Mutating a nanobody against an HTH deoR-type domain-containing protein

The target is an HTH deoR-type domain-containing protein from Enterobacterales.

Target sequence: MARMATMKASRCRQRVTGQGERLIRLTMALFYGQTISVRYIIRQFDVSPRTARRDLTHLAFVLESAGPHRWRLAPSLKP

Starting nanobody, numbered sequentially along its chain: ELQLVESGGGLVQAGGSLTVSCAASGDVDIFLSMGWSRQAPGKERELVAEISNRGNIKYADTVKGRFTISRDNAKNTLYLQMNSLKPEDTAMYYCAATYIDEEGDKAYHWGQGTQVTVSG

Predicted structure:
């Protein structure tokens, strides 16, 4: 008990938004009619441009273009 | 930097088999699909086969049943196994990838090509 109860003063850590949480939140935003972009993902989640492109790549199968740089939920889901 | 390097081309007799490979390096996590296109002298470049990052595969009608596309994700290498080759399969074979660019748009990246020549 004593060893496990001893905590470093610096154990408090800033929460990091993982890919799974980001993809769920992006999917929810898309469902409610929002468009997304690389810039939107960077600003919303404070992630690198490469991470934002990777998130878009994972979602691309349910997206359609909404103009330059922007994407929205496709009305028809793909097989 | 993104690179696609094809290899394995050569001269083969009609009815023979050949496998071409495409090694991908760089930011491969952003690829939507990879594929093979070919261009014969005096002809337009045409899609031969494509595999998406979800595993969906498409073939041109002219190669269906004879060619097989596959990808080794651990090695980031794309393969095209070509069987029952015909003289009309003679072409420069190009590896290509579609990806999400820095602006967030779909873009293409092409390799330098590997020559396949079918004689007889």
């Amino acid at each position: 008990m004593a060893r496990m109860a001893t905590m470093k003063a610096s154990r408090c850590r800033q929460r990091v938004t993982g890919q799974g949480e980001r993809l769920i939140r992006l999917t929810m935003a898309l469902f409610y009619g929002q468009t997304i972009s690389v810039r939107y993902i960077i600003r919303q989640f404070d992630v690198s441009p490469r991470t934002a492109r990777r998130d878009l790549t994972h979602l691309a199968f349910v997206l359609e273009s909404a103009g330059p740089h922007r994407w929205r939920l496709a009305p028809s889901l793909k097989p | 930097e993104l690179q696609l390097v094809e290899s394995g081309g050569g001269l083969v007799q009609a009815g023979g088999s050949l496998t071409v490979s495409c090694a991908a390096s760089g930011d491969v996590d952003i690829f939507l699909s990879m594929g093979w296109s070919r261009q014969a002298p005096g002809k337009e470049r045409e899609l031969v086969a494509e595999i998406s990052n979800r595993g969906n595969i498409k073939y041109a009608d002219t190669v269906k049943g004879r060619f097989t596309i596959s990808r080794d994700n651990a090695k980031n290498t794309l393969y095209l196994q070509m069987n029952s080759l015909k003289p009309e399969d003679t072409a420069m074979y190009y590896c290509a990838a579609t990806y999400i660019d820095e602006e967030g748009d779909k873009a293409y990246h092409w390799g330098q090509g590997t020559q396949v020549t079918v004689s007889g």

All structures and changes in binding described here are computational predictions, not experimental observations.

The first variant, Arg54Gly + Asp105Thr, is predicted to bind far worse than the starting design. Originally, binder Arg54 in CDR2 rests against target Phe61, while binder Asp105 in CDR3 lies against target His69 and hydrogen bonds to its side chain and backbone. Glycine removes the first side chain, and threonine replaces the second with a neutral, branched one. The variant cannot be placed reliably on the target, and either mutation could be responsible.

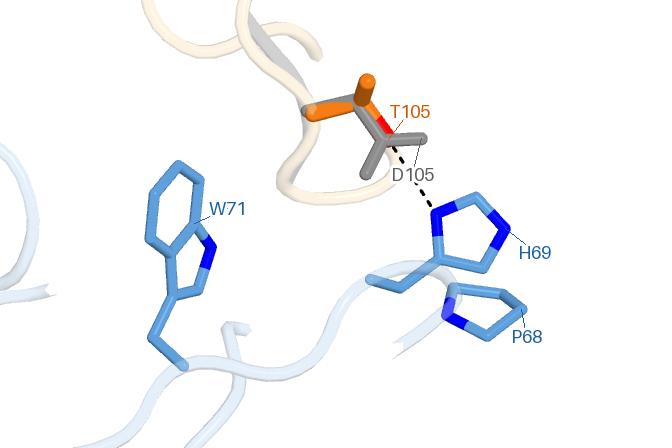
Asp105Thr is shown near target Pro68, His69 and Trp71, with the old side chain in gray, the new one in orange and target residues in blue. Only one of the repeated predictions is pictured each time, with dashes for its possible hydrogen bonds; some don't hold up in repeat predictions, and the text doesn't count them.

Asp29Glu + Ile100Trp also ranks far worse than the starting design. Binder Asp29 in CDR1 normally forms salt bridges with target Arg50 and Arg54. Binder Ile100 in CDR3 touches target Trp71 and makes a backbone hydrogen bond to target Arg53. Glutamate keeps the charge but extends its reach, and tryptophan is much bulkier than isoleucine. Either might spoil a close fit, but no dependable complex emerges to show how.

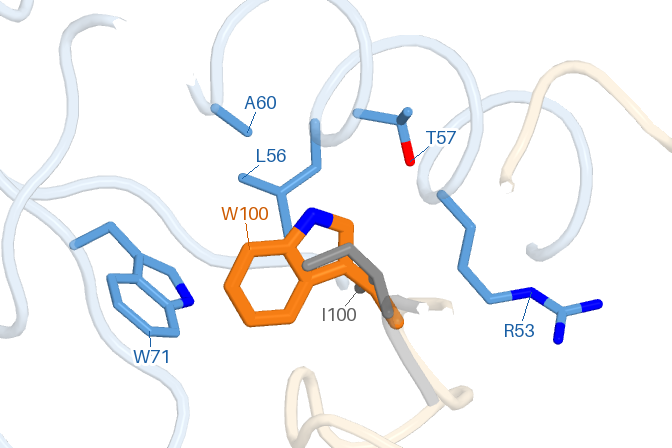
Ile100Trp is shown among target Arg53, Leu56, Thr57, Ala60 and Trp71.

With Asn53Gln + Asp105Ser, predicted affinity decreases relative to the start. Binder position 53 only grazes target Thr57 with either amide. The visible change is at binder position 105, where serine loses the hydrogen bonds to target His69 and merely brushes that residue and Trp71. This suggests that a short hydroxyl side chain cannot stand in for the carboxylate, although the two mutations are not tested separately.

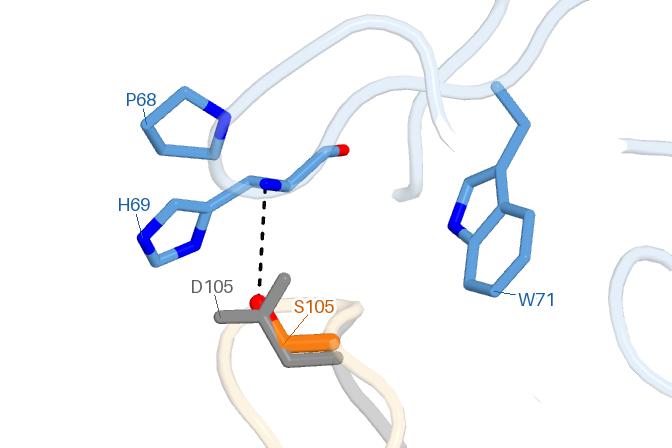
Asp105Ser is shown beside target Pro68, His69 and Trp71.

Glu103Arg + Gly104Leu is expected to hurt binding greatly. In the starting design, these CDR3 residues make backbone hydrogen bonds, Glu103 to target His69, against which it also rests, and Gly104 to target Trp71. The variant has no convincing bound arrangement. Glycine allows backbone shapes and close approaches that leucine does not, and arginine brings positive charge toward an already basic target. Either effect could dislodge the loop.

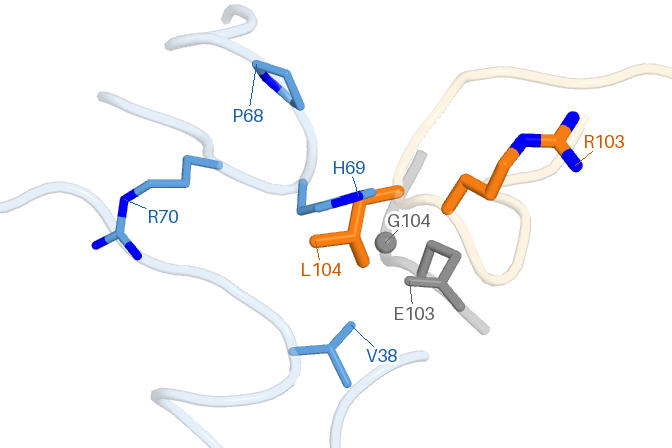
Glu103Arg + Gly104Leu is overlaid on the earlier design's pose, near target Val38, Pro68, His69 and Arg70.

The single mutation Glu102Asp ranks worse, leaving the starting design in place. Binder Glu102 has only marginal contact with target Val38 and Arg53, whereas the shorter aspartate forms a salt bridge with that arginine. The contacts do not explain the result, which shows that an added salt bridge need not improve a prediction.

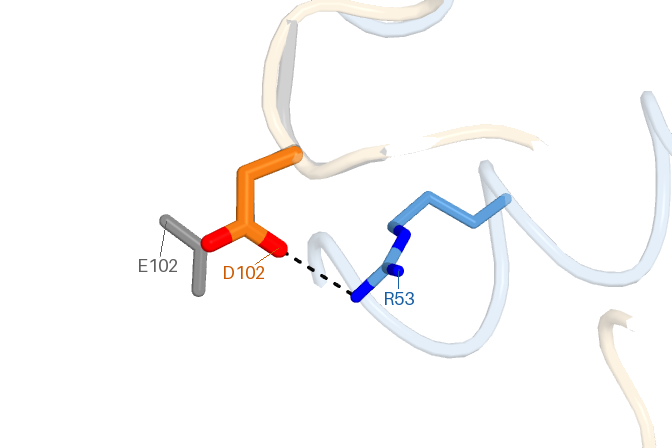
Glu102Asp is shown with target Arg53.

Asn56Tyr + Asp101Asn is predicted to bind better and becomes the best design so far. Binder Asn56 in CDR2 has no consistent partner, but tyrosine reaches target Pro79, and aromatic rings often sit favorably against proline. At binder position 101, the backbone hydrogen bond to target Arg53 survives the loss of the side chain's charge. The new ring contact is a plausible source of the gain, but the credit belongs to the pair, and both mutations are carried forward.

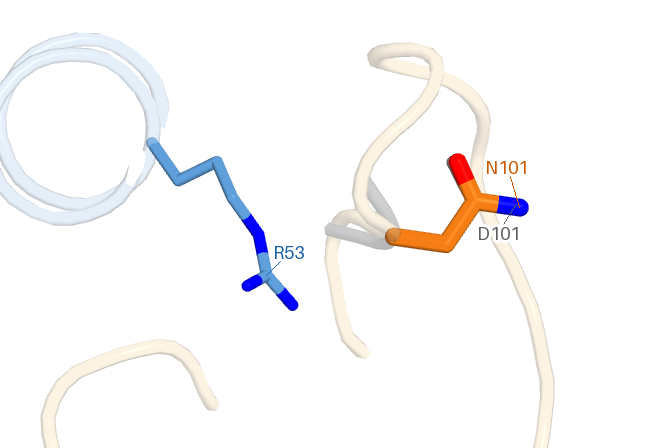
Asp101Asn is shown with target Arg53.

Adding Lys106Ile leaves predicted affinity about the same. Binder Lys106 scarcely reaches target Trp71, while isoleucine settles against its ring, and elsewhere binder Asp29 regains a salt bridge with target Arg50. Both contacts look chemically reasonable, yet they bring no clear net benefit, and the mutation is not kept.

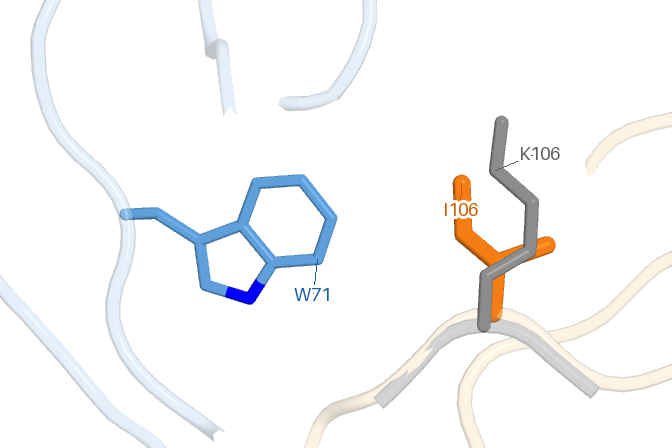
Lys106Ile is shown next to target Trp71.

Ile30Thr is expected to help binding and joins the best design so far. Both side chains at this CDR1 position lie against target Arg53, and with threonine the neighboring binder Asp29 recovers its salt bridge to target Arg50. A smaller, more polar residue may suit this charged stretch of helix. The salt bridge alone is an incomplete explanation, since it also appears with Lys106Ile, which brings no gain.

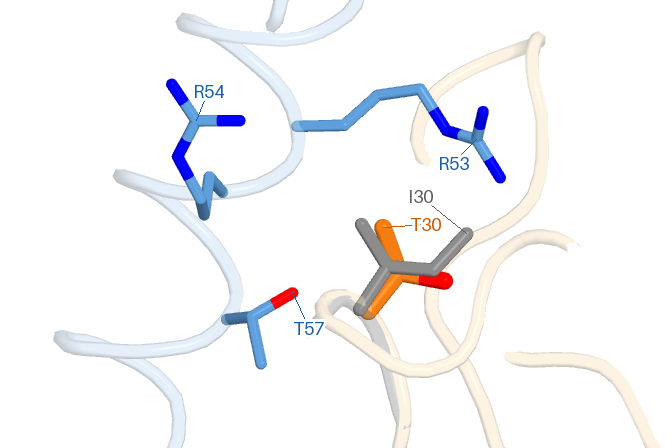
Ile30Thr is shown near target Arg53, Arg54 and Thr57.

Leu32Ile + Arg54Tyr ranks worse than the best design so far. Binder residue 32 shifts its contact from target Thr57 to Ala60. The new tyrosine keeps the contact with target Phe61 and adds packing and hydrogen bonds with target His58, but binder Tyr56 comes away from target Pro79. The added interactions may not repay the displaced ones, though the cost cannot be divided between the mutations.

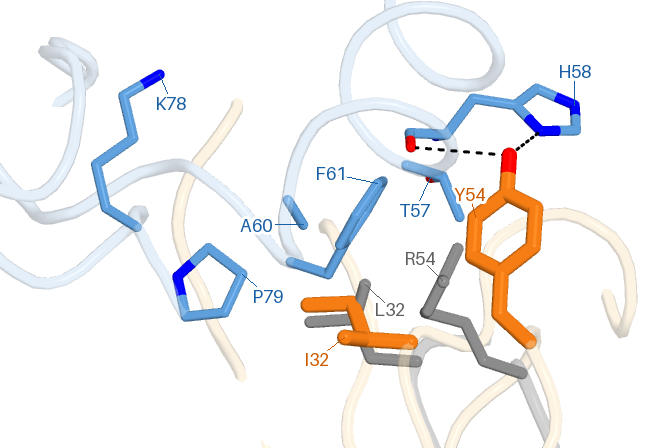
Leu32Ile + Arg54Tyr is shown with target Thr57, His58, Ala60, Phe61 and Pro79.

With Asn53Phe + Tyr56Leu, predicted affinity decreases sharply. Phenylalanine lies against target His58, where binder Asn53 only skims target Thr57. Meanwhile, leucine fails to keep the tyrosine's contact with target Pro79, and binder Ile100 loses its packing against target Thr57. As in the preceding variant, a gain at target His58 accompanies a loss at Pro79. The change in CDR3 suggests that the disturbance spreads beyond the mutated loop.

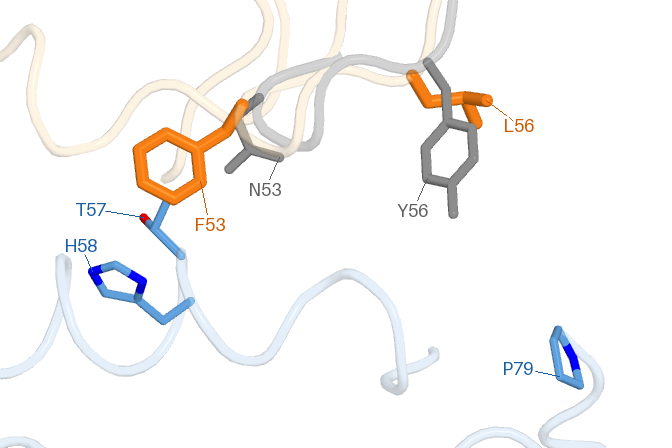
Asn53Phe + Tyr56Leu is shown with target Thr57, His58 and Pro79.

Ile100Asp is predicted to bind far worse. In the best design so far, binder Ile100 nestles among target Arg53, Thr57 and Trp71 while its backbone hydrogen bonds to the arginine. With aspartate, no trustworthy binding mode is found. An acid might seem attractive so near an arginine, but this spot probably needs nonpolar surface, and stripping water from a carboxylate is costly. Because the mutation is made alone, the loss can be assigned to this position.

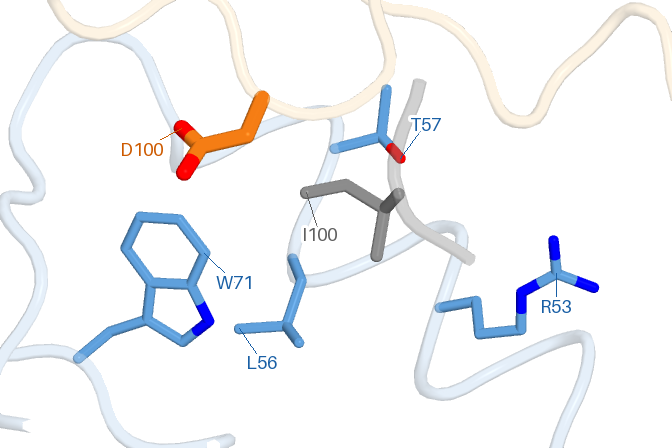
Ile100Asp is overlaid on the earlier design's pose, among target Arg53, Leu56, Thr57 and Trp71.

Predicted affinity increases with Phe31Ile, which is carried into the best design so far. This CDR1 residue makes only glancing contact with target Thr57 both before and after, so the contacts offer no explanation. An indirect effect on the shape of the loop is possible.

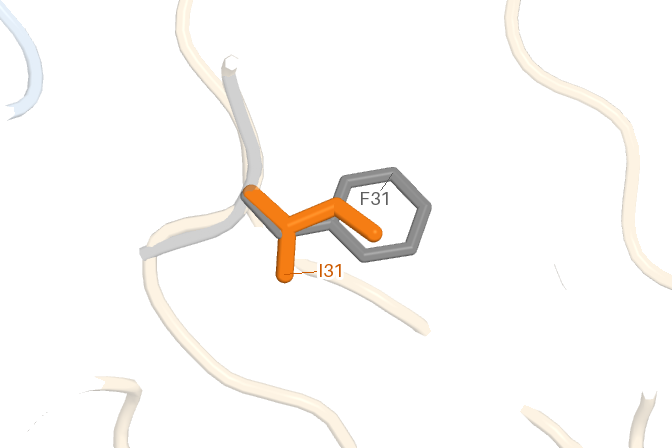
Phe31Ile is shown with no target residue close enough to be drawn.

Arg54Tyr, now made on its own, ranks worse than this updated design. Tyrosine rests against target Phe61, as the binder's arginine does, and gains no further contact. An aromatic ring is therefore not automatically the better partner for phenylalanine. The arginine's flexibility or charge may matter, but the contacts do not settle why it is preferred.

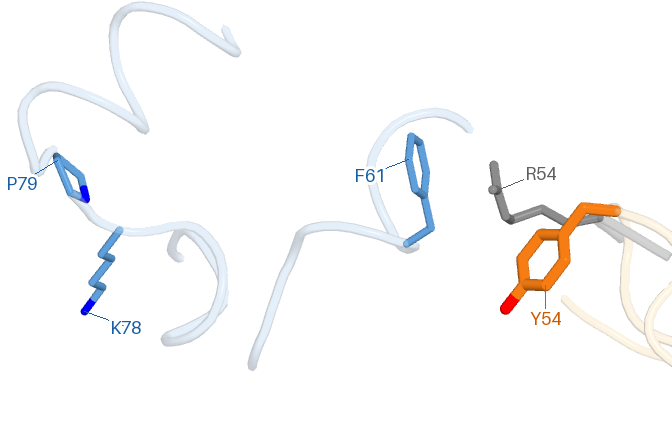
Arg54Tyr is shown near target Phe61, Lys78 and Pro79.

Tyr56Arg + Asp105Lys is expected to hurt binding severely. Arginine preserves the tyrosine's contact with target Pro79, and lysine still lies against target His69, but the hydrogen bonds made by binder Asp105 disappear. Lysine cannot accept hydrogen bonds as a carboxylate does, and both mutations add positive charge against an arginine-rich target. Either factor may contribute.

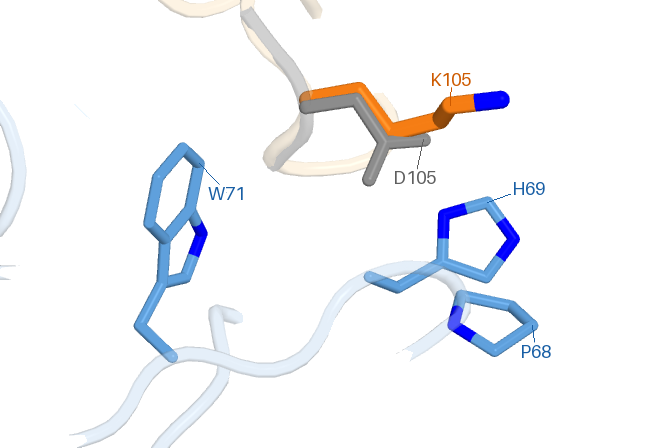
Asp105Lys is shown beside target Pro68, His69 and Trp71.

Arg54Tyr + Tyr56Asn is predicted to bind worse than the best design so far. Binder Tyr54 maintains contact with target Phe61 and adds a hydrogen bond to the backbone of target His58, while the return to asparagine at binder position 56 gives up target Pro79. Since Arg54Tyr also ranks worse alone, this variant does not establish how much the proline contact is worth.

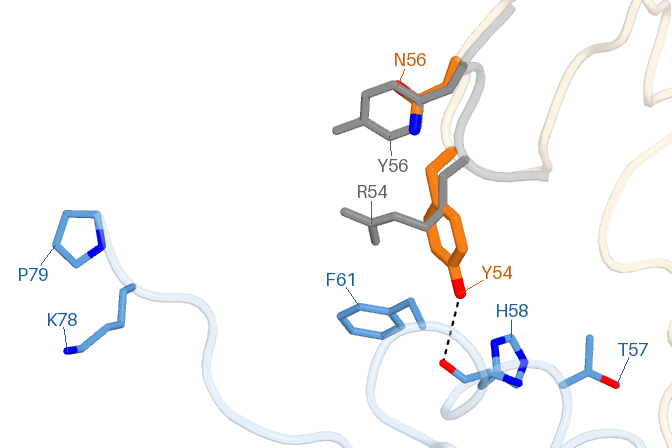
Arg54Tyr + Tyr56Asn is shown with target Thr57, His58, Phe61, Lys78 and Pro79.

With Asp29Gln + Thr30Ser, predicted affinity decreases. Neutral glutamine loses the aspartate's salt bridges to target Arg50 and Arg54, and serine, lacking threonine's methyl group, only brushes target Arg53 and Thr57. Binder Ile100 also loses its packing against target Arg53 and Leu56. Together, the mutations appear to loosen the hold on this helix, and neither is kept.

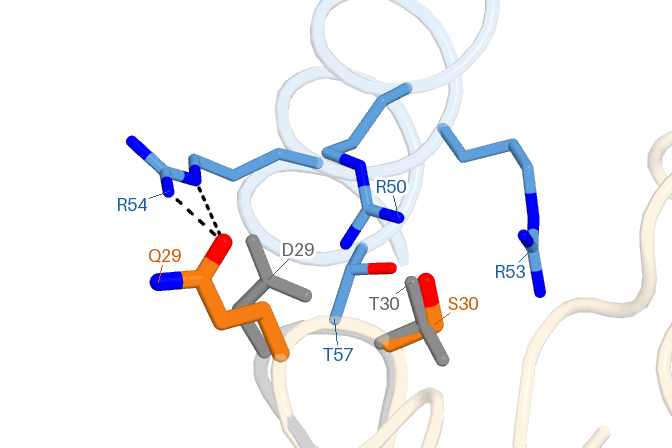
Asp29Gln + Thr30Ser is shown along target Arg50, Arg53, Arg54 and Thr57.

The best design overall carries Ile30Thr + Phe31Ile + Asn56Tyr + Asp101Asn. It is predicted to bind far better than the starting nanobody, and its interface is modelled with confidence.

Final sequence: ELQLVESGGGLVQAGGSLTVSCAASGDVDTILSMGWSRQAPGKERELVAEISNRGYIKYADTVKGRFTISRDNAKNTLYLQMNSLKPEDTAMYYCAATYINEEGDKAYHWGQGTQVTVSG

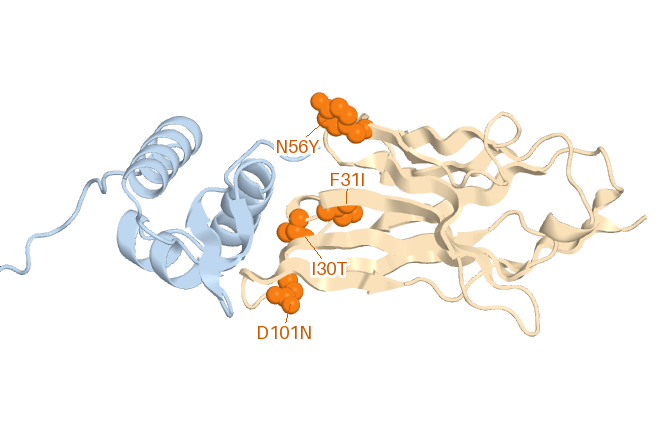
The final complex is shown with the target in pale blue, the binder in pale orange and the side chains that differ from the start as orange spheres.

Against this target, the predictions favor a binder that meets the arginine-rich helix with both negative charge and close packing. Binder Asp27 pairs with target Arg50 and Arg53, and binder Asp29 with target Arg50 and Arg54. Beside them, threonine is preferred to isoleucine at binder position 30, and isoleucine to phenylalanine at 31, while binder Leu32 covers target Thr57. Binder position 100 appears to need a moderately sized hydrophobic side chain, such as isoleucine, against target Arg53, Leu56 and Thr57.

The rest of the CDR3 interface relies largely on hydrogen bonds. Binder Asn101, Glu103 and Gly104 make backbone bonds to target Arg53, His69 and Trp71, respectively, and binder Asp105 engages target His69. Every variant that replaces this aspartate ranks worse, although each carries a second mutation. In CDR2, the favored design places binder Arg54 on target Phe61 and the aromatic ring of binder Tyr56 on target Pro79.

The predictions argue most directly against aspartate at binder positions 100 and 102 and tyrosine at binder position 54. With less certainty, because the evidence comes from paired mutations, they also discourage replacing binder Asp29, enlarging Ile100 or Gly104, and adding positive charge near target His69. A new contact is not enough to recommend a mutation, since several variants gain one without any increase in predicted affinity.